The target is an acyl-ACP thioesterase from Gammaproteobacteria.

Target sequence: MNNYHFPIQVVAADIDEMGHVNNARYVNWMQDAATAHWVNITSAQQRSNYLWVVRRHQIDYLRPALMGDALVCQTWVDNCRGALCTRHYRITRGEELLLRAYSQWCMIGNINKQARPMRIPKDIVALFAKAP

Starting minibinder: MKTVLLVADIGGREQTLEIPASEAGKRVEEIRERAREDWREVMDEEVDEEDEEWWKDLVANNATVREVEQ

The predicted pose of the binder on its target:
């Protein structure tokens, strides 16, 4: 699997009134990591033909992140089937697991029509499967 | 014969379907059937019913009627 590691620095804007990272903020980090991974493994030409729509996030919140934490989001994609694939996430602070999640994404394209599902091309599937 | 556009915005891209204005009251059925057709073209031979219903719901819930008249 192509595993991507995305660094995160927790800042004051991330913290809620209880002194913990706002639960919604983790979704932003997941999306940032997904985008960074996608950009890292694809060319601009490949990206010009594809758009992703999220269907579902499933998130286990296991331990809170705190002000000043340095985190890493590990992410990878598997289970590509037609237009659908599954993206996985693990957010850690050192060896501690803070969050485990997955999301299902649907590829759409504009080859012939707008807003239609698109079969994930075999070369894209290979990029997700290739070890770094 | 007057027509209207059903317009769905999915991920910043628009899908449109032109229908007779007299059928605008049936827009949900029309857009869901088109979404079903689009979905079945790109999925493997055995279509998961829950996945298909999700896509049909997504398209239908984001569809509006736009009048096209000059």
């Amino acid at each position: 699997m192509n595993n991507y590691h995305f660094p995160i620095q927790v800042v004051a804007a991330d913290i809620d009134e209880m002194g913990h990272v706002n639960n919604a903020r983790y979704v932003n980090w997941m999306q940032d990591a997904a985008t960074a991974h996608w950009v890292n493994i694809t060319s601009a030409q490949q990206r010009s033909n594809y758009l992703w729509v999220v269907r579902r996030h499933q998130i286990d919140y296991l331990r809170p992140a705190l002000m000043g934490d340095a985190l890493v989001c590990q992410t990878w994609v598997d289970n590509c089937r037609g237009a659908l694939c599954t993206r996985h996430y693990r957010i850690t602070r050192g060896e501690e697991l803070l969050l485990r999640a997955y999301s299902q994404w649907c590829m759409i394209g504009n080859i012939n029509k707008q807003a239609r599902p698109m079969r994930i091309p075999k070369d894209i599937v290979a990029l997700f499967a290739k070890a770094p | 014969m007057k027509t209207v556009l059903l317009v769905a915005d999915i991920g910043g891209r628009e899908q449109t379907l032109e229908i007779p204005a007299s059928e605008a009251g049936k827009r949900v059925e029309e857009i869901r059937e088109r979404a079903r057709e689009d979905w079945r073209e790109v999925m493997d031979e055995e279509v998961d019913e829950e996945d298909e219903e999700w896509w049909k719901d997504l398209v239908a819930n984001n569809a509006t009627v736009r009048e096209v008249e000059q």

All structures and mutational effects here come from computation, and none has been measured in the laboratory.

We begin with Glu52Met, whose predicted effect is negative. Neither side chain at this position in the binder's second helix keeps contact with the target, so the contacts offer no explanation. The starting design remains our reference, the best design so far.

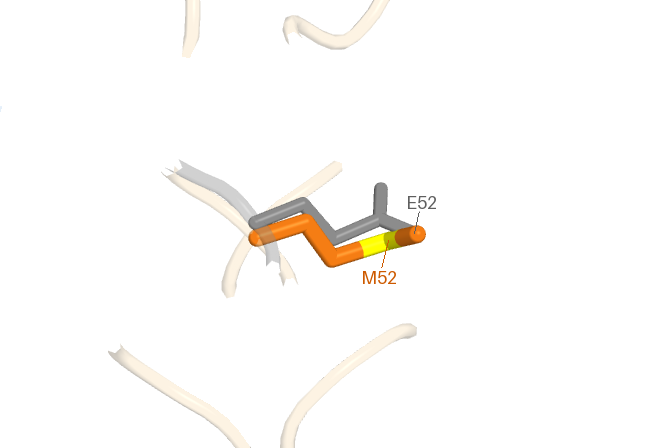
Glu52Met, with no target residue near enough to draw; close-ups show the old side chain in gray, the new in orange and target residues in blue. These views use one predicted model apiece and draw its polar contacts as dashes; the discussion ignores those that don't recur across predictions.

Arg13Phe/Asp51Glu is a better predicted binder. On the second strand, Arg13 lies against the target's Leu51 and Ala115, whereas Phe13 meets Asn110, Lys113 and Gln114. In the second helix, Glu51 stays against target Leu84, moves its salt bridge from Arg55 to Arg81 and adds a hydrogen bond to Gln104, while binder Glu50 loses its bridge to target Arg56. The aromatic ring, the longer acid or both may help. This mutant becomes the reference.

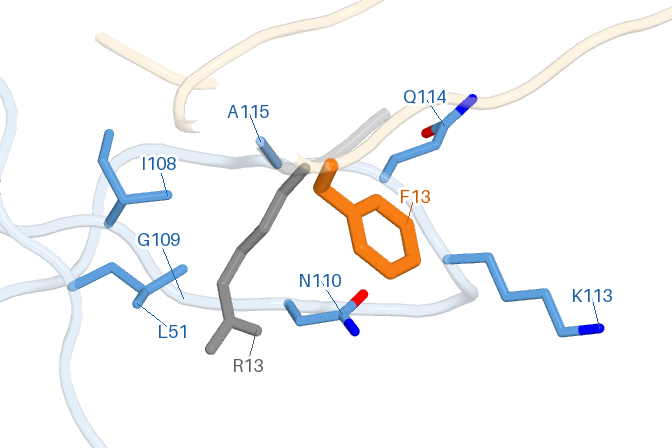
Arg13Phe, with target residues including Leu51, Asn110, Lys113, Gln114 and Ala115.

Glu41Ala/Glu51Lys is predicted to be strongly deleterious. Glu41, in the first helix, only grazes target Arg119, and alanine makes no lasting contact. Lys51 gives up the bonds to target Arg81 and Gln104 and puts a positive charge beside Arg55. That reversal is the likelier cause, though it is not tested alone.

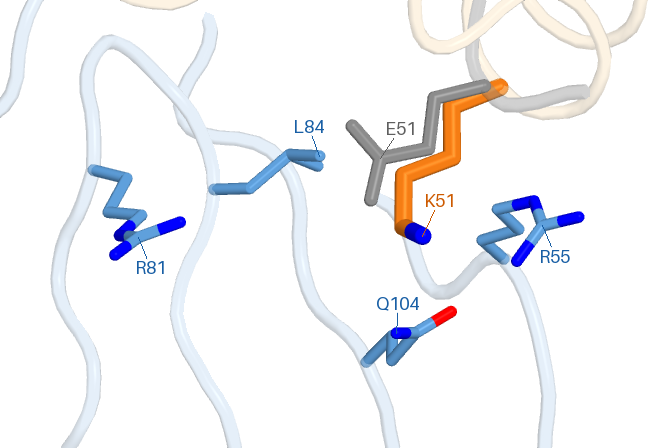
Glu51Lys, with target Arg55, Arg81, Leu84 and Gln104.

For Glu45Lys/Glu50Tyr, the prediction is neutral. Position 45, in the loop between the helices, has no stable target contact either way, and Tyr50 brushes target Arg55 much as the glutamate does. Binder Asp44 loses its salt bridge to target Arg119 without an evident net cost. We keep the reference.

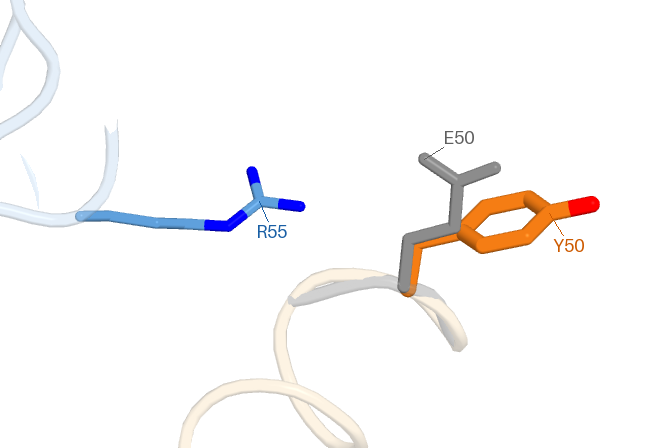
Glu50Tyr beside target Arg55.

Phe13Trp/Trp54Lys is a much poorer predicted binder, and it cannot be placed reliably on the target. In the reference, Trp54 of the second helix rests on target Arg55 and Cys106. Lysine would remove that broad surface and bring a like charge toward the arginine, although a bulkier Trp13 might also fit badly near target Asn110 and Gln114.

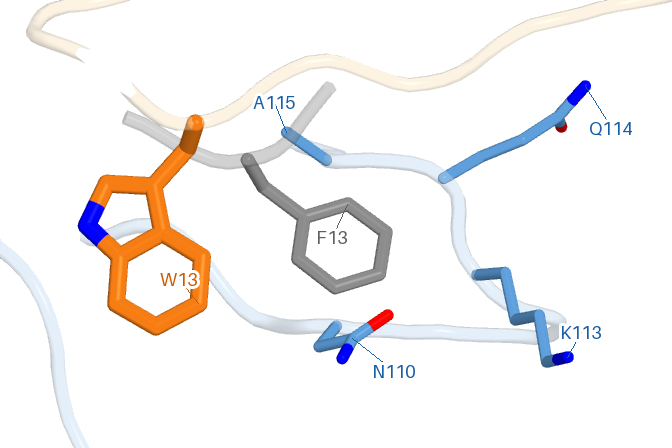
Phe13Trp laid onto the reference pose, with target Asn110, Lys113, Gln114 and Ala115.

With Val42Ser/Trp54Asp, the predicted effect is strongly negative. Again no dependable pose emerges. Val42, in the first helix, normally covers target Pro117 and Met118, a nonpolar patch that should suit serine poorly. Both mutants that lose Trp54 fare badly, which suggests that its ring matters, but neither isolates it.

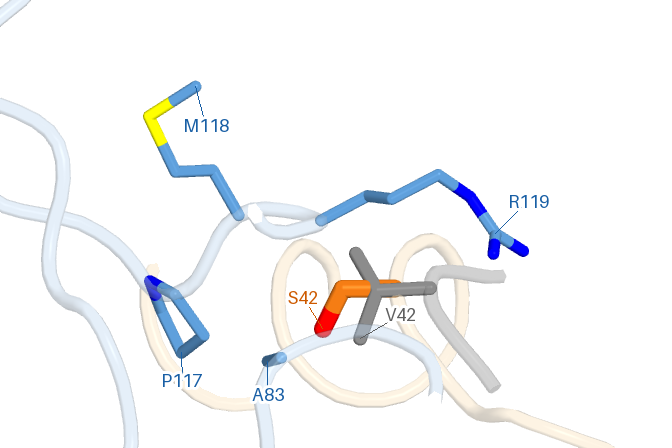
Val42Ser, with target Ala83, Pro117, Met118 and Arg119.

Glu45Leu/Glu50Asp is predicted to be highly deleterious, with no trustworthy placement on the target. These loop and second-helix positions hardly engage the target in the reference, and they tolerate lysine and tyrosine, so the contacts leave this result unexplained.

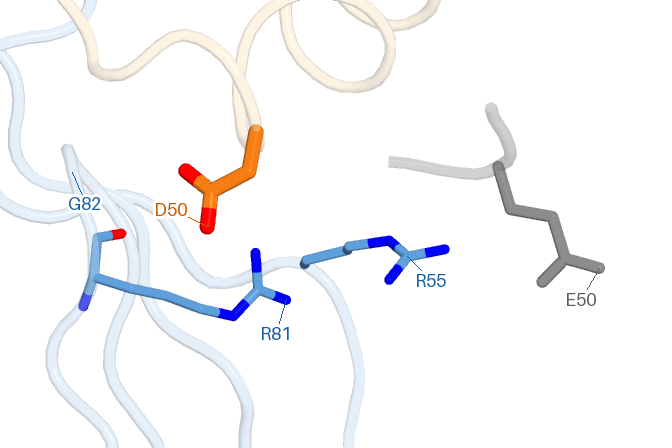
Glu50Asp laid onto the reference pose, with target Arg55, Arg81 and Gly82.

Arg40Glu/Trp55Tyr has a positive predicted effect. In the second helix, Trp55 touches target Cys106, Ile108, Arg116 and Pro117, and the smaller tyrosine keeps only Pro117. Meanwhile, binder Ile10 and Phe13 reach target Ile108, and Phe13 gains Val53 as it leaves Asn110 and Lys113. Perhaps the smaller ring makes room for the strands. Position 40, in the first helix, holds no target contact, but its new negative charge could suit this arginine-rich site. Both mutations pass into the reference.

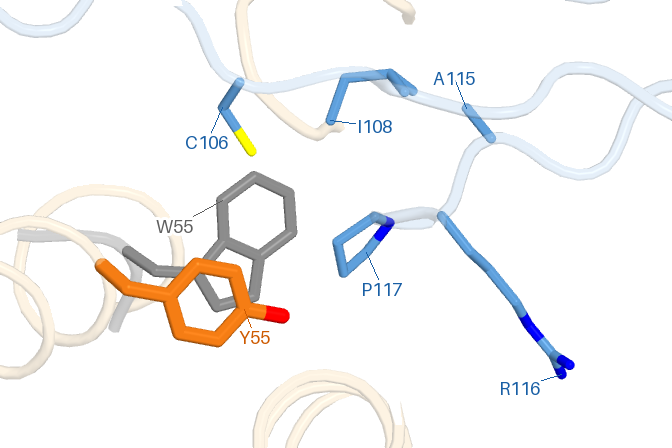
Trp55Tyr, with target Cys106, Ile108, Ala115, Arg116 and Pro117.

Phe13Met gives a poorer predicted binder. Methionine retains target Leu51 and Ile108 but exchanges Val53 for Ala115, and binder Arg34 comes away from target Arg116. Since this mutation stands alone, we can infer that the nonpolar patch prefers a flat, rigid ring to a flexible chain.

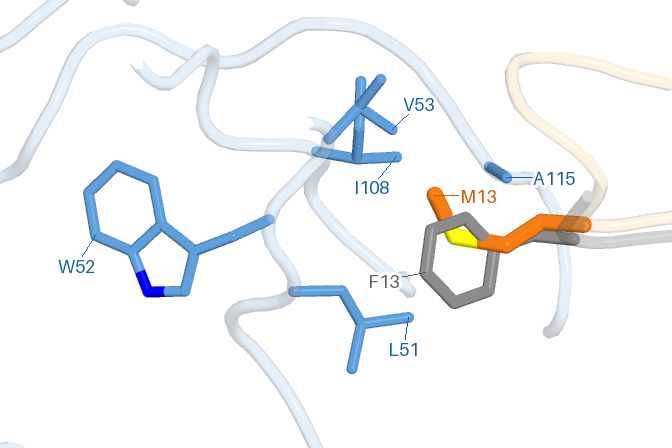
Phe13Met, with target Leu51, Trp52, Val53, Ile108 and Ala115.

The predicted effect of Gln15Ala/Val42Ala is sharply negative. On the second strand, Gln15 hydrogen bonds to the backbone of target Lys113, which an alanine side chain cannot do. Ala42 still touches target Pro117 and Met118, but its backbone hydrogen bond to Arg119 disappears, as does the salt bridge from binder Asp44. Either mutation could be responsible.

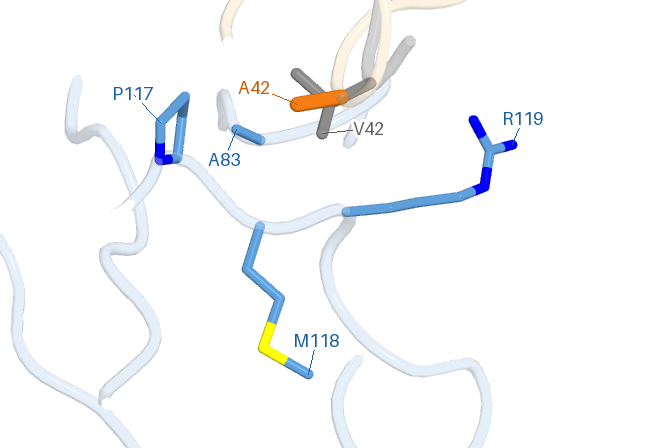
Val42Ala, with target Ala83, Pro117, Met118 and Arg119.

Trp39Leu/Glu41Met is predicted to be deleterious. Both positions lie in the first helix. Trp39 leans on target Leu84, while the smaller leucine meets Pro117 instead, and Met41 loses the glutamate's faint contact with target Arg119. Binder Phe13 also slips off target Val53 and Ile108. The cost may come from altered packing, lost charge or both.

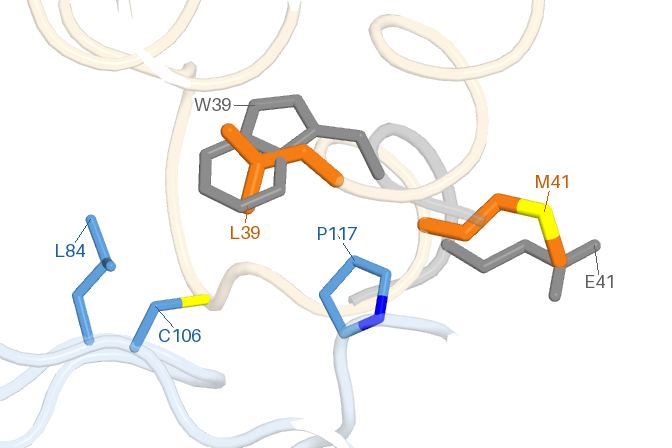
Trp39Leu/Glu41Met, with target Leu84, Cys106 and Pro117.

For Asp38Met, the prediction is negative. This first-helix residue still lies along target Arg116 and Pro117, but it can no longer form a salt bridge with the arginine. Binder Glu41 picks up a bridge to that arginine, apparently without making up the loss, so the acid at 38 seems to matter.

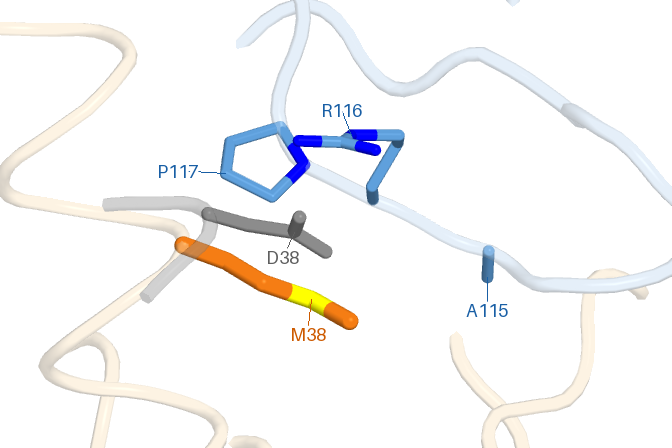
Asp38Met, with target Ala115, Arg116 and Pro117.

Gln15Ala/Glu23Asp is a far poorer predicted binder. Loop position 23 does not engage the target with either acid. Ala15 loses the hydrogen bond to target Lys113 and only skims Ala115, while binder Ile10 leaves target Ile108 and Ala115. The strands appear to loosen their hold.

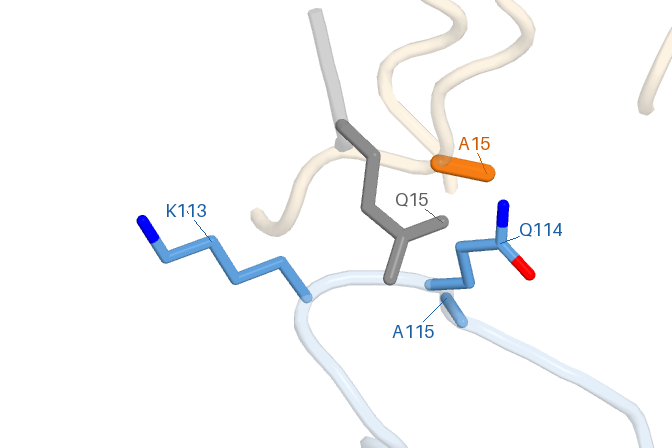
Gln15Ala, with the old binder laid onto the new pose beside target Lys113, Gln114 and Ala115.

Asp44Gly is predicted to be deleterious. The loop aspartate pairs with target Arg119, and glycine leaves no contact in its place. Because that bridge also vanishes in the neutral mutant we saw earlier, added loop flexibility may be part of the cost.

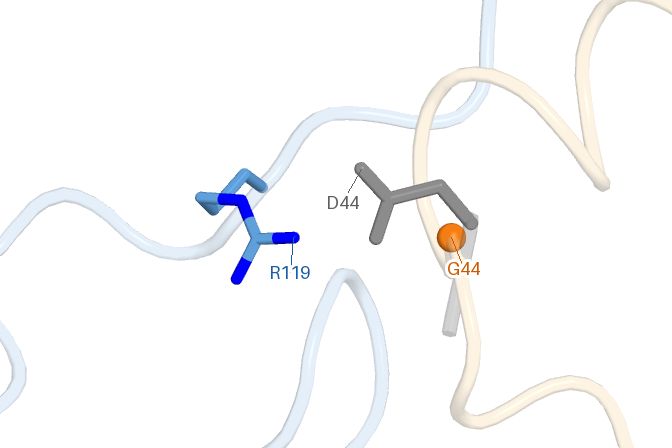
Asp44Gly beside target Arg119.

Gln15Ala/Ala24Glu has a large negative predicted effect. Loop position 24 has no steady partner before or after. Ala15 rests on target Ala115, but the bond to Lys113 is gone, the pose shifts and binder Ile10 again loses its packing. Gln15Ala is never tested alone, yet its poor showing with three different partners points to the glutamine as an anchor.

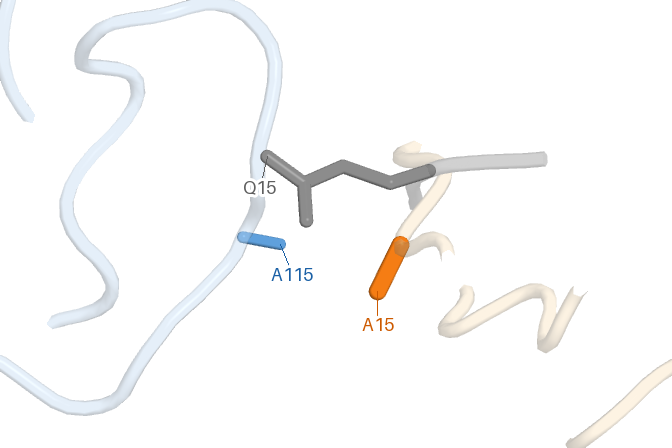
Gln15Ala, with the old binder laid onto the new pose beside target Ala115.

Glu30Ile is predicted to be beneficial. Neither residue at this first-helix position holds a target contact, so the effect is presumably indirect. Binder Phe13 gains target Asn49, Tyr50 and Gly109 while leaving Val53. Binder Arg34 and Asp44 lose their contacts with target Arg116 and Arg119, respectively. The contacts do not tell us how isoleucine brings this about, but the mutation is kept.

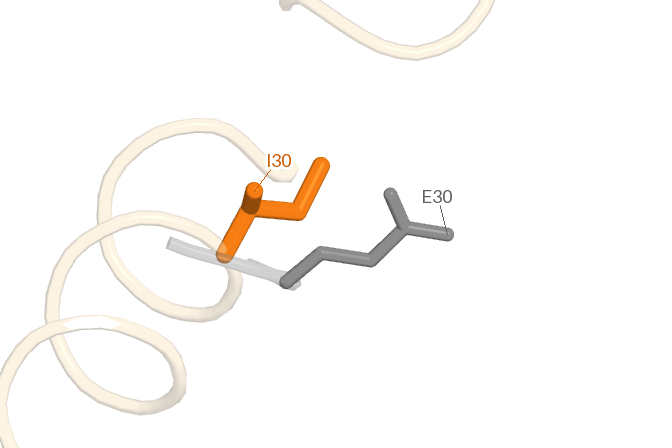
Glu30Ile, with the old binder laid onto the new pose and no target residue near enough to draw.

The best design overall is therefore Arg13Phe/Glu30Ile/Arg40Glu/Asp51Glu/Trp55Tyr, a far better predicted binder than the start, with a confidently modelled interface.

Final sequence: MKTVLLVADIGGFEQTLEIPASEAGKRVEIIRERAREDWEEVMDEEVDEEEEEWYKDLVANNATVREVEQ

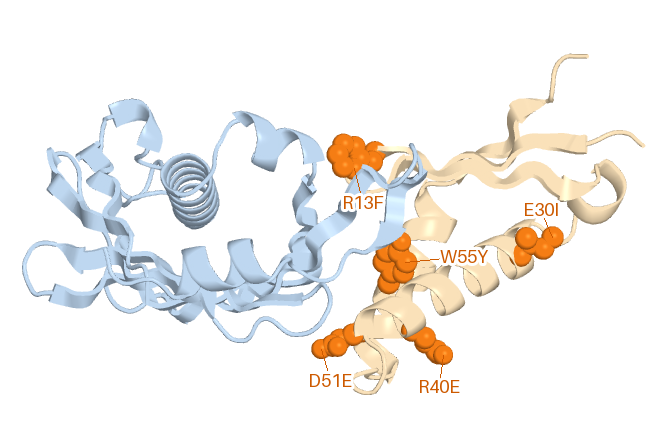
The final complex, with the target in pale blue, the binder in pale orange and the side chains that differ from the start as orange spheres.

So what does this target want? The predictions favor nonpolar packing bordered by acids. On the binder's strands, they favor phenylalanine at 13 against target Leu51 and Ile108, with binder Ile10 alongside, and glutamine at 15 to bond with the target backbone, at Ala115 in the final model. From the helices, Trp39, Val42 and Met43 cover the surface around target Leu84 and Pro117, while Trp54 lies on target Val53, Arg55 and Cys106.

Around this core, binder Asp38 and Glu41 pair with target Arg116, and binder Glu51 with target Arg81. Aspartate is preferred to glycine at 44, although its salt bridge comes and goes. Tyr55 and Glu40 are favored as a pair, and Ile30 seems to help indirectly. The predictions argue against a positive charge at 51, a charged replacement for Trp54, small side chains at 15 or 42, and methionine at 13 or 38.